The target is a bacterial RelE/ParE family toxin of a type II toxin-antitoxin system.

Target sequence: MRTFVVINENIQTQLDKDIKSALFDEEVRLLIAFWKTEIEEIGFDDYLISDLAQSLDDHRLSKDRQGERSITLNPKGGRLIYKYFKGKVTVKVIKISPDHNYS

Starting nanobody, numbered sequentially along the chain: EVQLVESGGGLVQAGGSLRLSCVASGINIREQWTAWYRQPPGNERDWVATIFERFRFPADSVKGRFTVSRDNAKNTLYLQMNSLEPEDTATYYCWDIKRKIWGQGTLVTVSS

Predicted starting complex, target first:
């Protein structure tokens, strides 16, 4: 069963604005595209134990974001926050923040 | 302890070439999303190129001129810089995304 990675239009639009405003380097677009492609190719369970997940410091979040996960995007503290819905075999991107202060 | 140590910087004329090295210890960079950044004098650090496994991602500004590579036996990243221009003048840094660490940098000066 193929895993799908969903990035809603409003999140994509905000990412484009943040790149145009230089809050992100172009690497972030490449990283997110690579991350999405790898998850869709190998599936979420295999992704979680992969070198990619470990390298991006993929980990569960707690407290207010219980059930969500985070990966590191850049040296400035950029984060991608997502949730996996096993029943739908879907990774949904919740937020792409240009710094560690999630606003 | 995880460390990244850059070397190979120096003075070079425009059109010239340099090869930078980043020696890693305490981490096996073969498995890591690792990048080169550069900081021109008086400016912010800018992304240059990234390597992960067999994949290499150069920034548009250096595509075709710079090549990132890795020697797993030496646990070392390289940045081969060709067709250097004065605007490539910067301190070049290694960055490891997992450990969120920088090296100390190596200065590259490109003269006209």
């Amino acid at each position: 069963m193929r895993t799908f990675v969903v990035i809603n239009e409003n999140i994509q639009t905000q990412l484009d604005k943040d790149i145009k405003s230089a809050l992100f380097d172009e690497e972030v677009r490449l990283l997110i595209a690579f991350w999405k492609t790898e998850i869709e190719e190998i599936g979420f369970d295999d992704y979680l134990i992969s070198d990619l997940a470990q390298s991006l410091d993929d980990h569960r979040l707690s407290k207010d974001r219980q059930g969500e996960r985070s990966i590191t995007l850049n040296p400035k503290g950029g984060r991608l926050i997502y949730k996996y819905f096993k029943g739908k075999v879907t990774v949904k991107v919740i937020k792409i923040s240009p710094d560690h202060n999630y606003s | 302890e995880v460390q990244l140590v850059e070397s190979g910087g120096g003075l070079v004329q425009a059109g010239g070439s340099l090869r930078l090295s980043c020696v890693a210890s305490g981490i096996n960079i073969r498995e890591q999303w690792t990048a080169w950044y550069r900081q021109p004098p008086g400016n912010e650090r800018d992304w240059v190129a990234t390597i992960f496994e067999r994949f290499r991602f150069p920034a548009d500004s250096v595509k075709g001129r710079f090549t990132v590579s890795r020697d797993n036996a030496k646990n070392t990243l390289y940045l081969q810089m060709n067709s250097l221009e004065p605007e490539d003048t910067a301190t070049y840094y290694c960055w490891d995304i997992k450990r969120k660490i920088w090296g100390q940098g190596t200065l590259v000066t490109v003269s006209s």

All structures and binding outcomes described here are computed predictions, not measurements.

When W33E/T50G/F52L/F55Y is introduced into the starting nanobody, the initial working design, predicted binding is greatly weakened. Binder W33 and T50 originally hydrogen-bond to target E27, while the rings at 33, 52 and 55 meet target F34. The variant cannot be placed reliably, but losing aromatic surface and putting an acid near E27 plausibly both hurt.

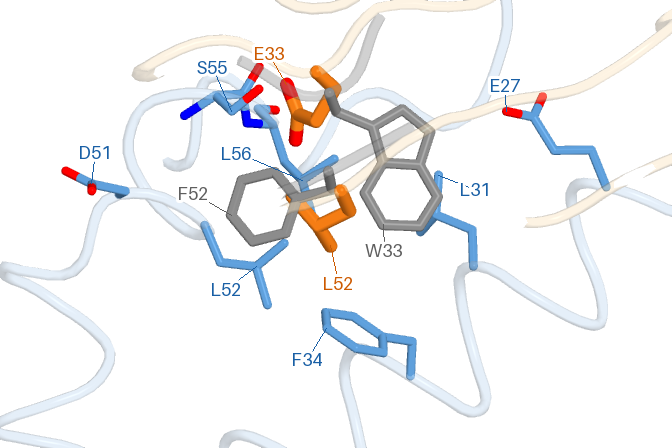
W33E/F52L overlaid on the earlier pose, with old side chains gray, new ones orange, and target residues, including E27 and F34, blue. These views use one predicted model apiece and draw its polar contacts as dashes; the text counts only contacts that most of the models share.

With E31Q/F57A/I97W/K100R, the binder likely ranks far below the working design, and its position becomes uncertain. Alanine removes a ring from beside target F34, and tryptophan may crowd the space that binder I97 fills against target L56, T72 and L73.

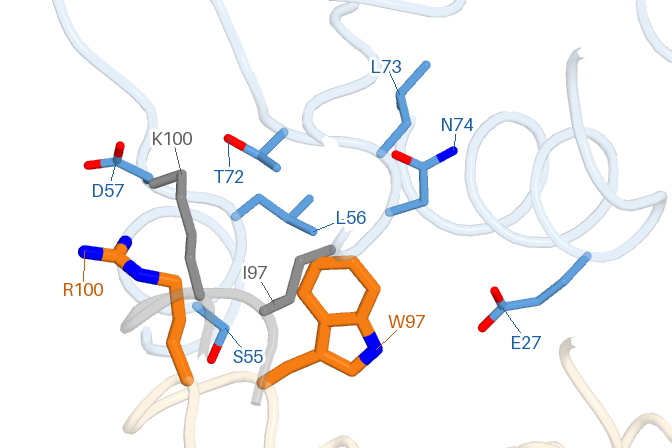
I97W/K100R with target L56, D57, T72 and L73.

Judged against the working design, the T50H/F57N/A59Y/I97P variant's predicted hold is far looser. No dependable complex emerges. Histidine may not reproduce binder T50's hydrogen bond to target E27, and proline could distort CDR3 beside target L56.

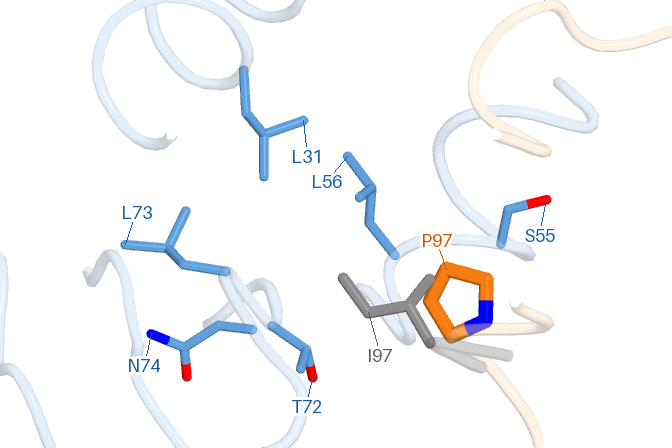
I97P with target L56, T72 and L73.

The E31R/W33L/K98I/K100E variant's modelled binding falls far short of the working design's, with no clear docking geometry. Leucine cannot supply binder W33's side-chain hydrogen bond to target E27, and K100E turns the salt-bridge partner of target D57 into a like charge.

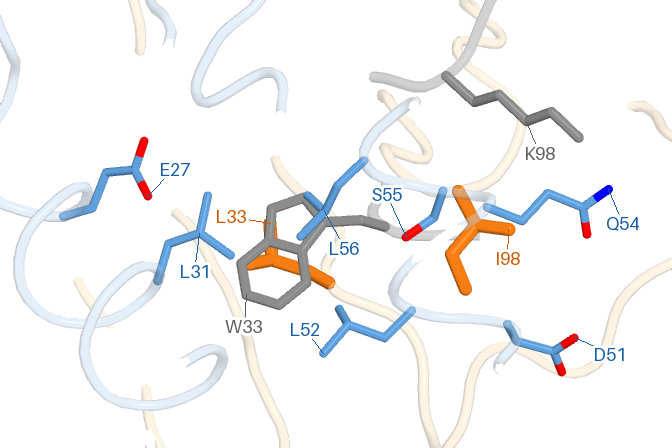
W33L/K98I with target E27, L31, Q54 and S55.

On trying T50R/F57N/I97N/K100R, binding drops sharply, per the model. The new contacts are unresolved, but two polar asparagines replace hydrophobic side chains that lie against target F34 and L56, probably a poor match for those surfaces.

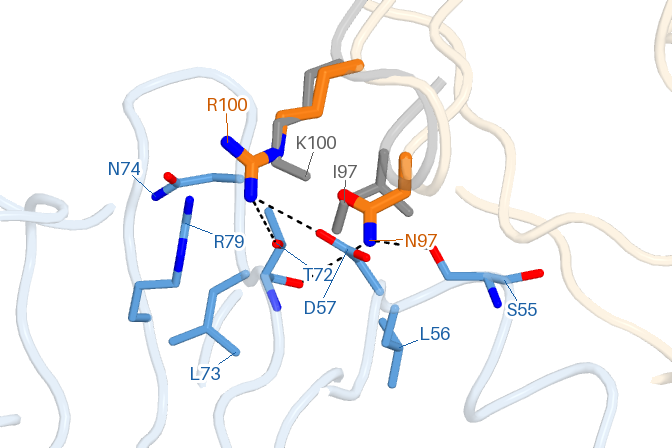
I97N/K100R with target L56, D57 and R79.

Due to E31P/A35L/A59L/I97M, the predicted interaction is severely undermined, leaving no trustworthy arrangement. Neither replaced alanine contacts the target steadily, so the leucines may strain the nanobody itself, though the swaps facing target D51 and L56 could equally be responsible.

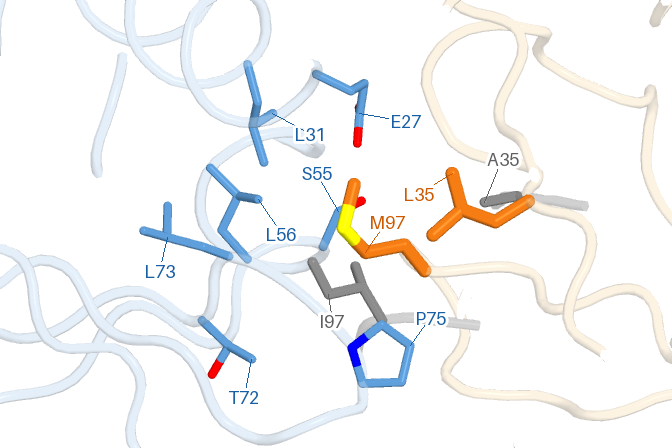
I97M/A35L with target E27, L56 and L73.

When R54D is introduced, predicted binding improves, and the variant becomes the working design. This CDR2 position has no persistent target contact as either arginine or aspartate, so contacts do not explain the gain.

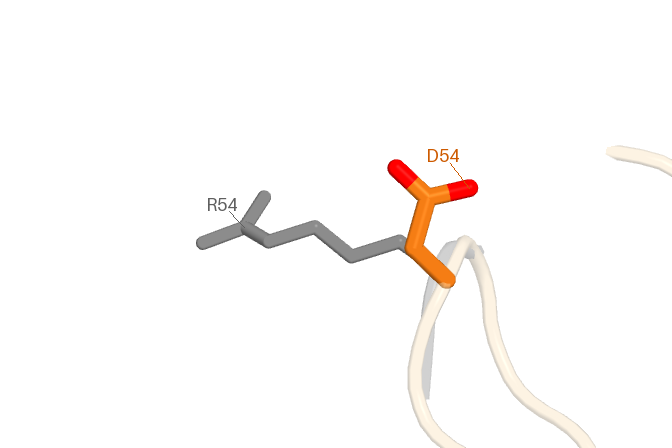
R54D, with no target residue near enough to draw.

With F55I/F57R/I97V/K98L, the binder likely ranks far below the working design and has no well-defined placement. Two CDR2 rings that rest on target F34 disappear together, a plausible cost, although the CDR3 swaps beside target S55 and L56 may contribute.

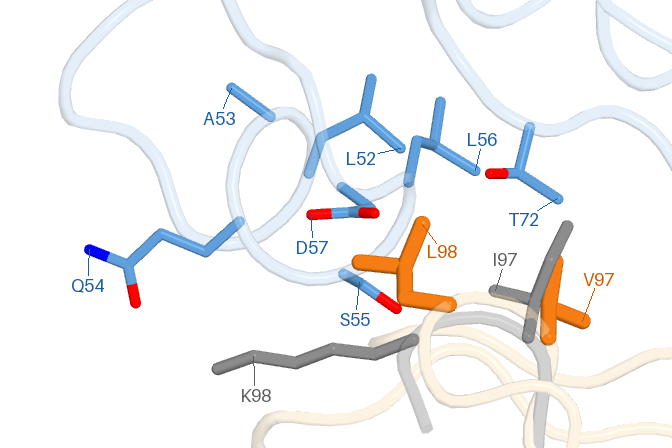
I97V/K98L overlaid on the earlier pose, with target Q54, S55 and L56.

Judged against the working design, the K100I variant's predicted hold is looser. Binder K100 in CDR3 forms a salt bridge with target D57 and leans on target T72, whereas isoleucine keeps no steady contact. Binder K98 also loses its backbone hydrogen bond to target S55, suggesting that the charge pair helps seat the loop.

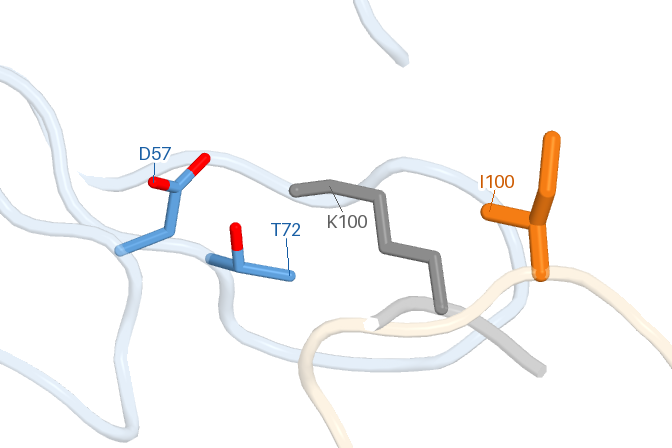
K100I with target D57 and T72.

The F52L/E53L/F57W/K98P variant's computed binding greatly underperforms the working design's. Its geometry is uncertain, but both altered contacts with target F34 change size, and proline may disrupt the backbone pairing of binder K98 with target S55.

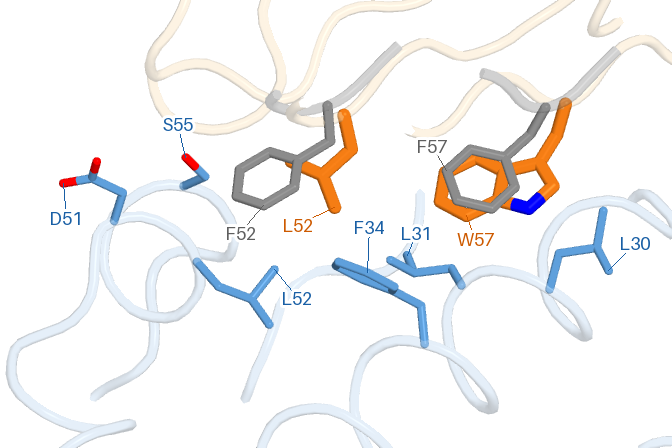
F52L/F57W with target L30, F34 and L52.

On trying Q32N/T50P/E53D/W95S, modelled binding drops steeply and no convincing complex forms. Proline removes the hydroxyl that bonds to target E27, serine removes a ring from target P75, and the shorter asparagine may not reach target S55.

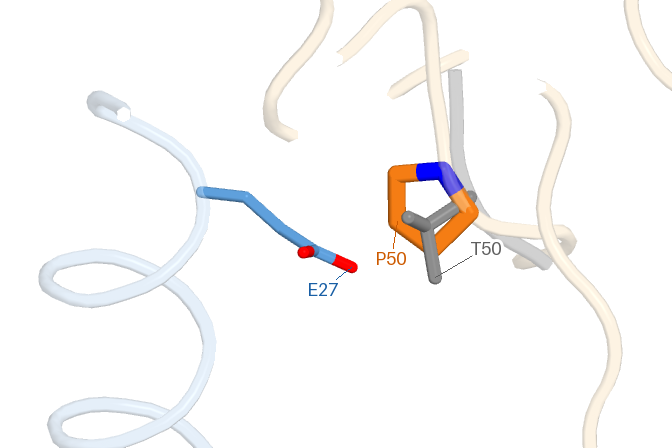
T50P overlaid on the earlier pose, with target E27.

Due to E31G/F52H/F55M/I97Y, the predicted interaction is undermined. Binder Y97 gains a hydrogen bond to target E27 but gives up packing against target T72 and L73, while binder G31 only grazes target D51. Binder H52 and M55 keep their predecessors' partners, including target F34, though perhaps less snugly than phenylalanine.

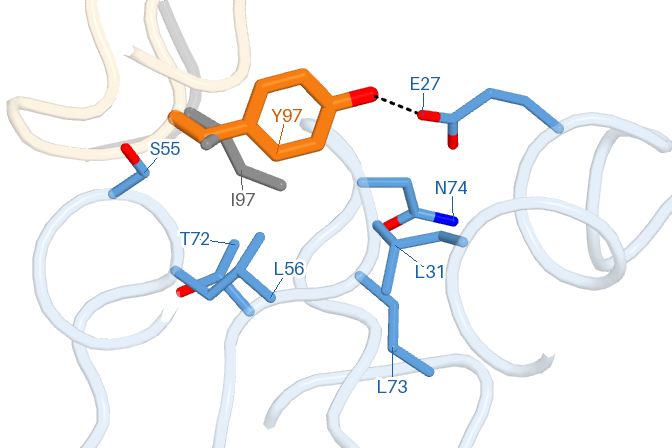
I97Y with target E27, L56, T72 and L73.

When I29L/Q32R/F52Y/I97Y is introduced, predicted binding improves, and all four swaps join the working design. Binder Y52 stays against target F34 and L52 and adds a hydrogen bond to the latter's backbone. Binder Y97 again bonds to target E27, now lying against target L31 and L73. Binder R32 loses glutamine's hydrogen bond to target S55, and position 29 remains without steady contact. The tyrosines, combining packing with polar bonds, plausibly drive the gain, but neither is isolated here.

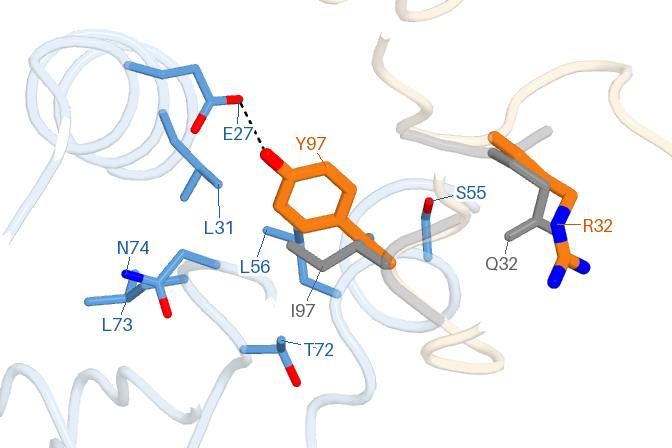
I97Y/Q32R with target E27, L31, S55 and L73.

With E31L/R32L/T50M/Y97D, the binder likely ranks far below the working design and cannot be positioned with confidence. Binder T50 and Y97 both hydrogen-bond to target E27; neither replacement has their hydroxyl, and aspartate probably repels that glutamate.

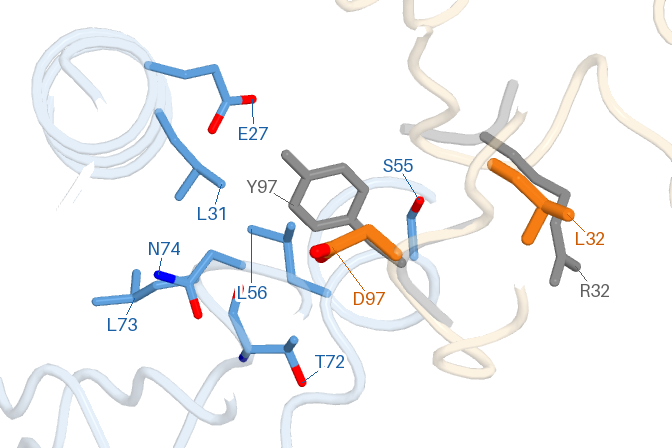
Y97D/R32L overlaid on the earlier pose, with target E27 and S55.

Judged against the working design, the Y52V/W95Y/Y97L/K98Y variant's predicted hold is much looser. Its contacts are undetermined, but valine and leucine lack the rings and hydroxyls with which the two tyrosines engage target L52 and E27.

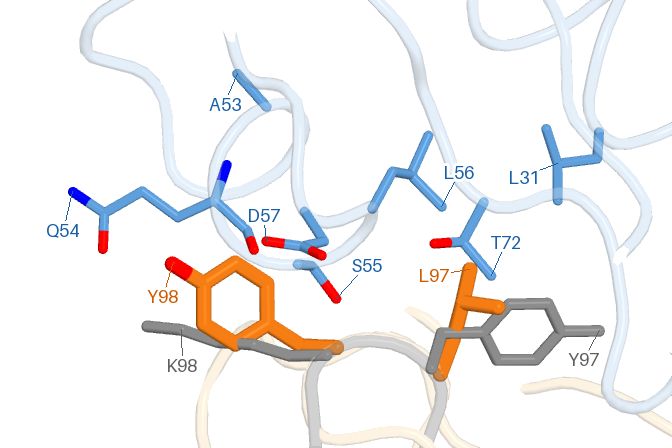
Y97L/K98Y overlaid on the earlier pose, with target L31, Q54 and S55.

The E31G variant's modelled binding parallels that of the working design, which is retained. Glycine removes a CDR1 negative charge near target D51 but also most of the packing there, and binder K98 loses contact with target Q54. These effects may cancel.

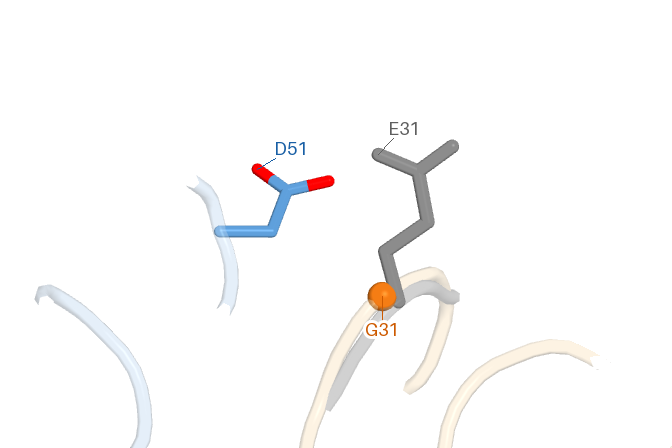
E31G with target D51.

On trying F55L/F57H/Y97D/K100R, binding drops markedly, per the model, and the placement is unreliable. Both phenylalanines covering target F34 are replaced, and an acid again takes the place of a hydrogen-bond donor to target E27.

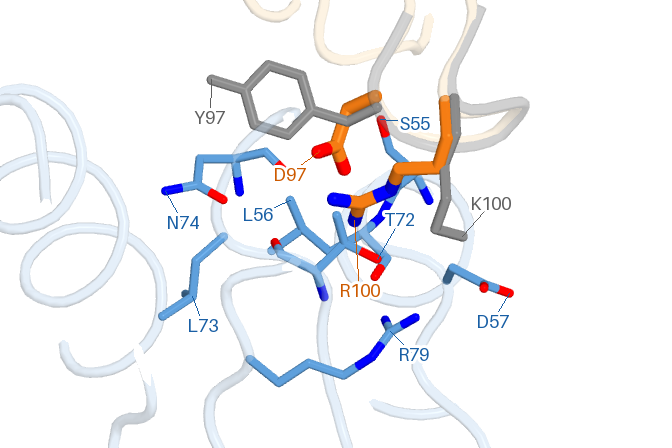
Y97D/K100R overlaid on the earlier pose, with target D57, L73 and R79.

Due to E31G/T34V/R56T/P58S, the predicted interaction is reinforced, and this variant becomes the working design. Binder G31 only brushes target D51 and S55, binder S58 gains a faint contact with target E26, and binder positions 34 and 56 make no steady contact before or after. Since E31G alone is neutral, the other swaps presumably matter, but the contacts do not show how.

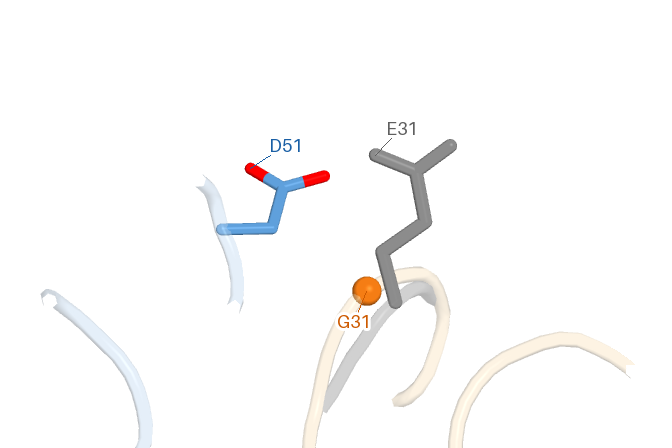
E31G beside target D51.

When Y97L is introduced into the working design, predicted binding is weakened. Leucine settles against target L56, T72 and N74, giving up tyrosine's contacts with target L31 and L73 and its hydrogen bond to target E27. Binder Y37 picks up a bond to E27, but binder W33 loses contact with target L56. This single swap suggests that aliphatic packing does not fully substitute for tyrosine here.

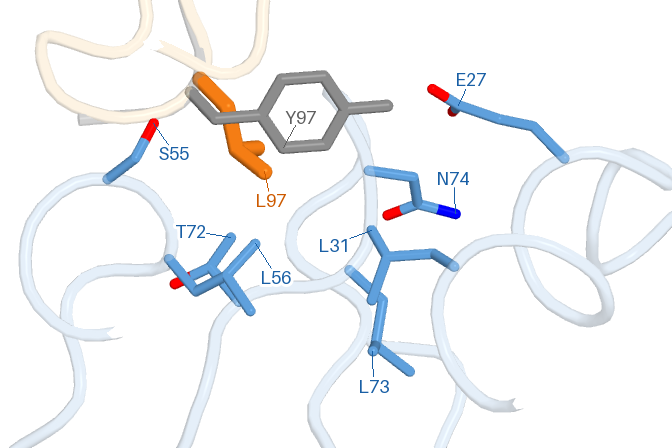
Y97L with target E27, L31, L56, T72 and N74.

The best design overall carries I29L/E31G/Q32R/T34V/F52Y/R54D/R56T/P58S/I97Y and is predicted to bind far better than the starting nanobody.

Final sequence: EVQLVESGGGLVQAGGSLRLSCVASGINLRGRWVAWYRQPPGNERDWVATIYEDFTFSADSVKGRFTVSRDNAKNTLYLQMNSLEPEDTATYYCWDYKRKIWGQGTLVTVSS

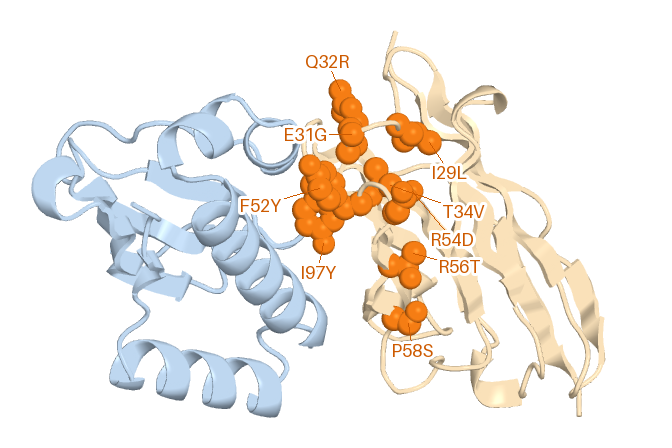
The final complex, with the target pale blue, the binder pale orange, and side chains that differ from the start as orange spheres.

The predictions favor a binder that covers the target's helical patch of L30, L31, F34, L52 and L56 with aromatic rings, supplied by binder W33, W47, Y52, F55, F57 and Y97. They also favor hydrogen-bond donors around target E27, here binder W33, T50 and Y97. Alongside, binder K98 pairs its backbone with target S55, binder K100 offers a positive charge to target D57, and binder Y37, W95 and W102 rest on target P75.

Single swaps support tyrosine over leucine at binder position 97, lysine over isoleucine at 100 and, without a contact explanation, aspartate over arginine at 54, while position 31 tolerates glycine. The other preferences are inferred from contacts and combined swaps. On that weaker evidence, the predictions disfavor acids near target E27 or D57, prolines at binder positions 50, 97 and 98, and small or polar replacements for the rings around target F34.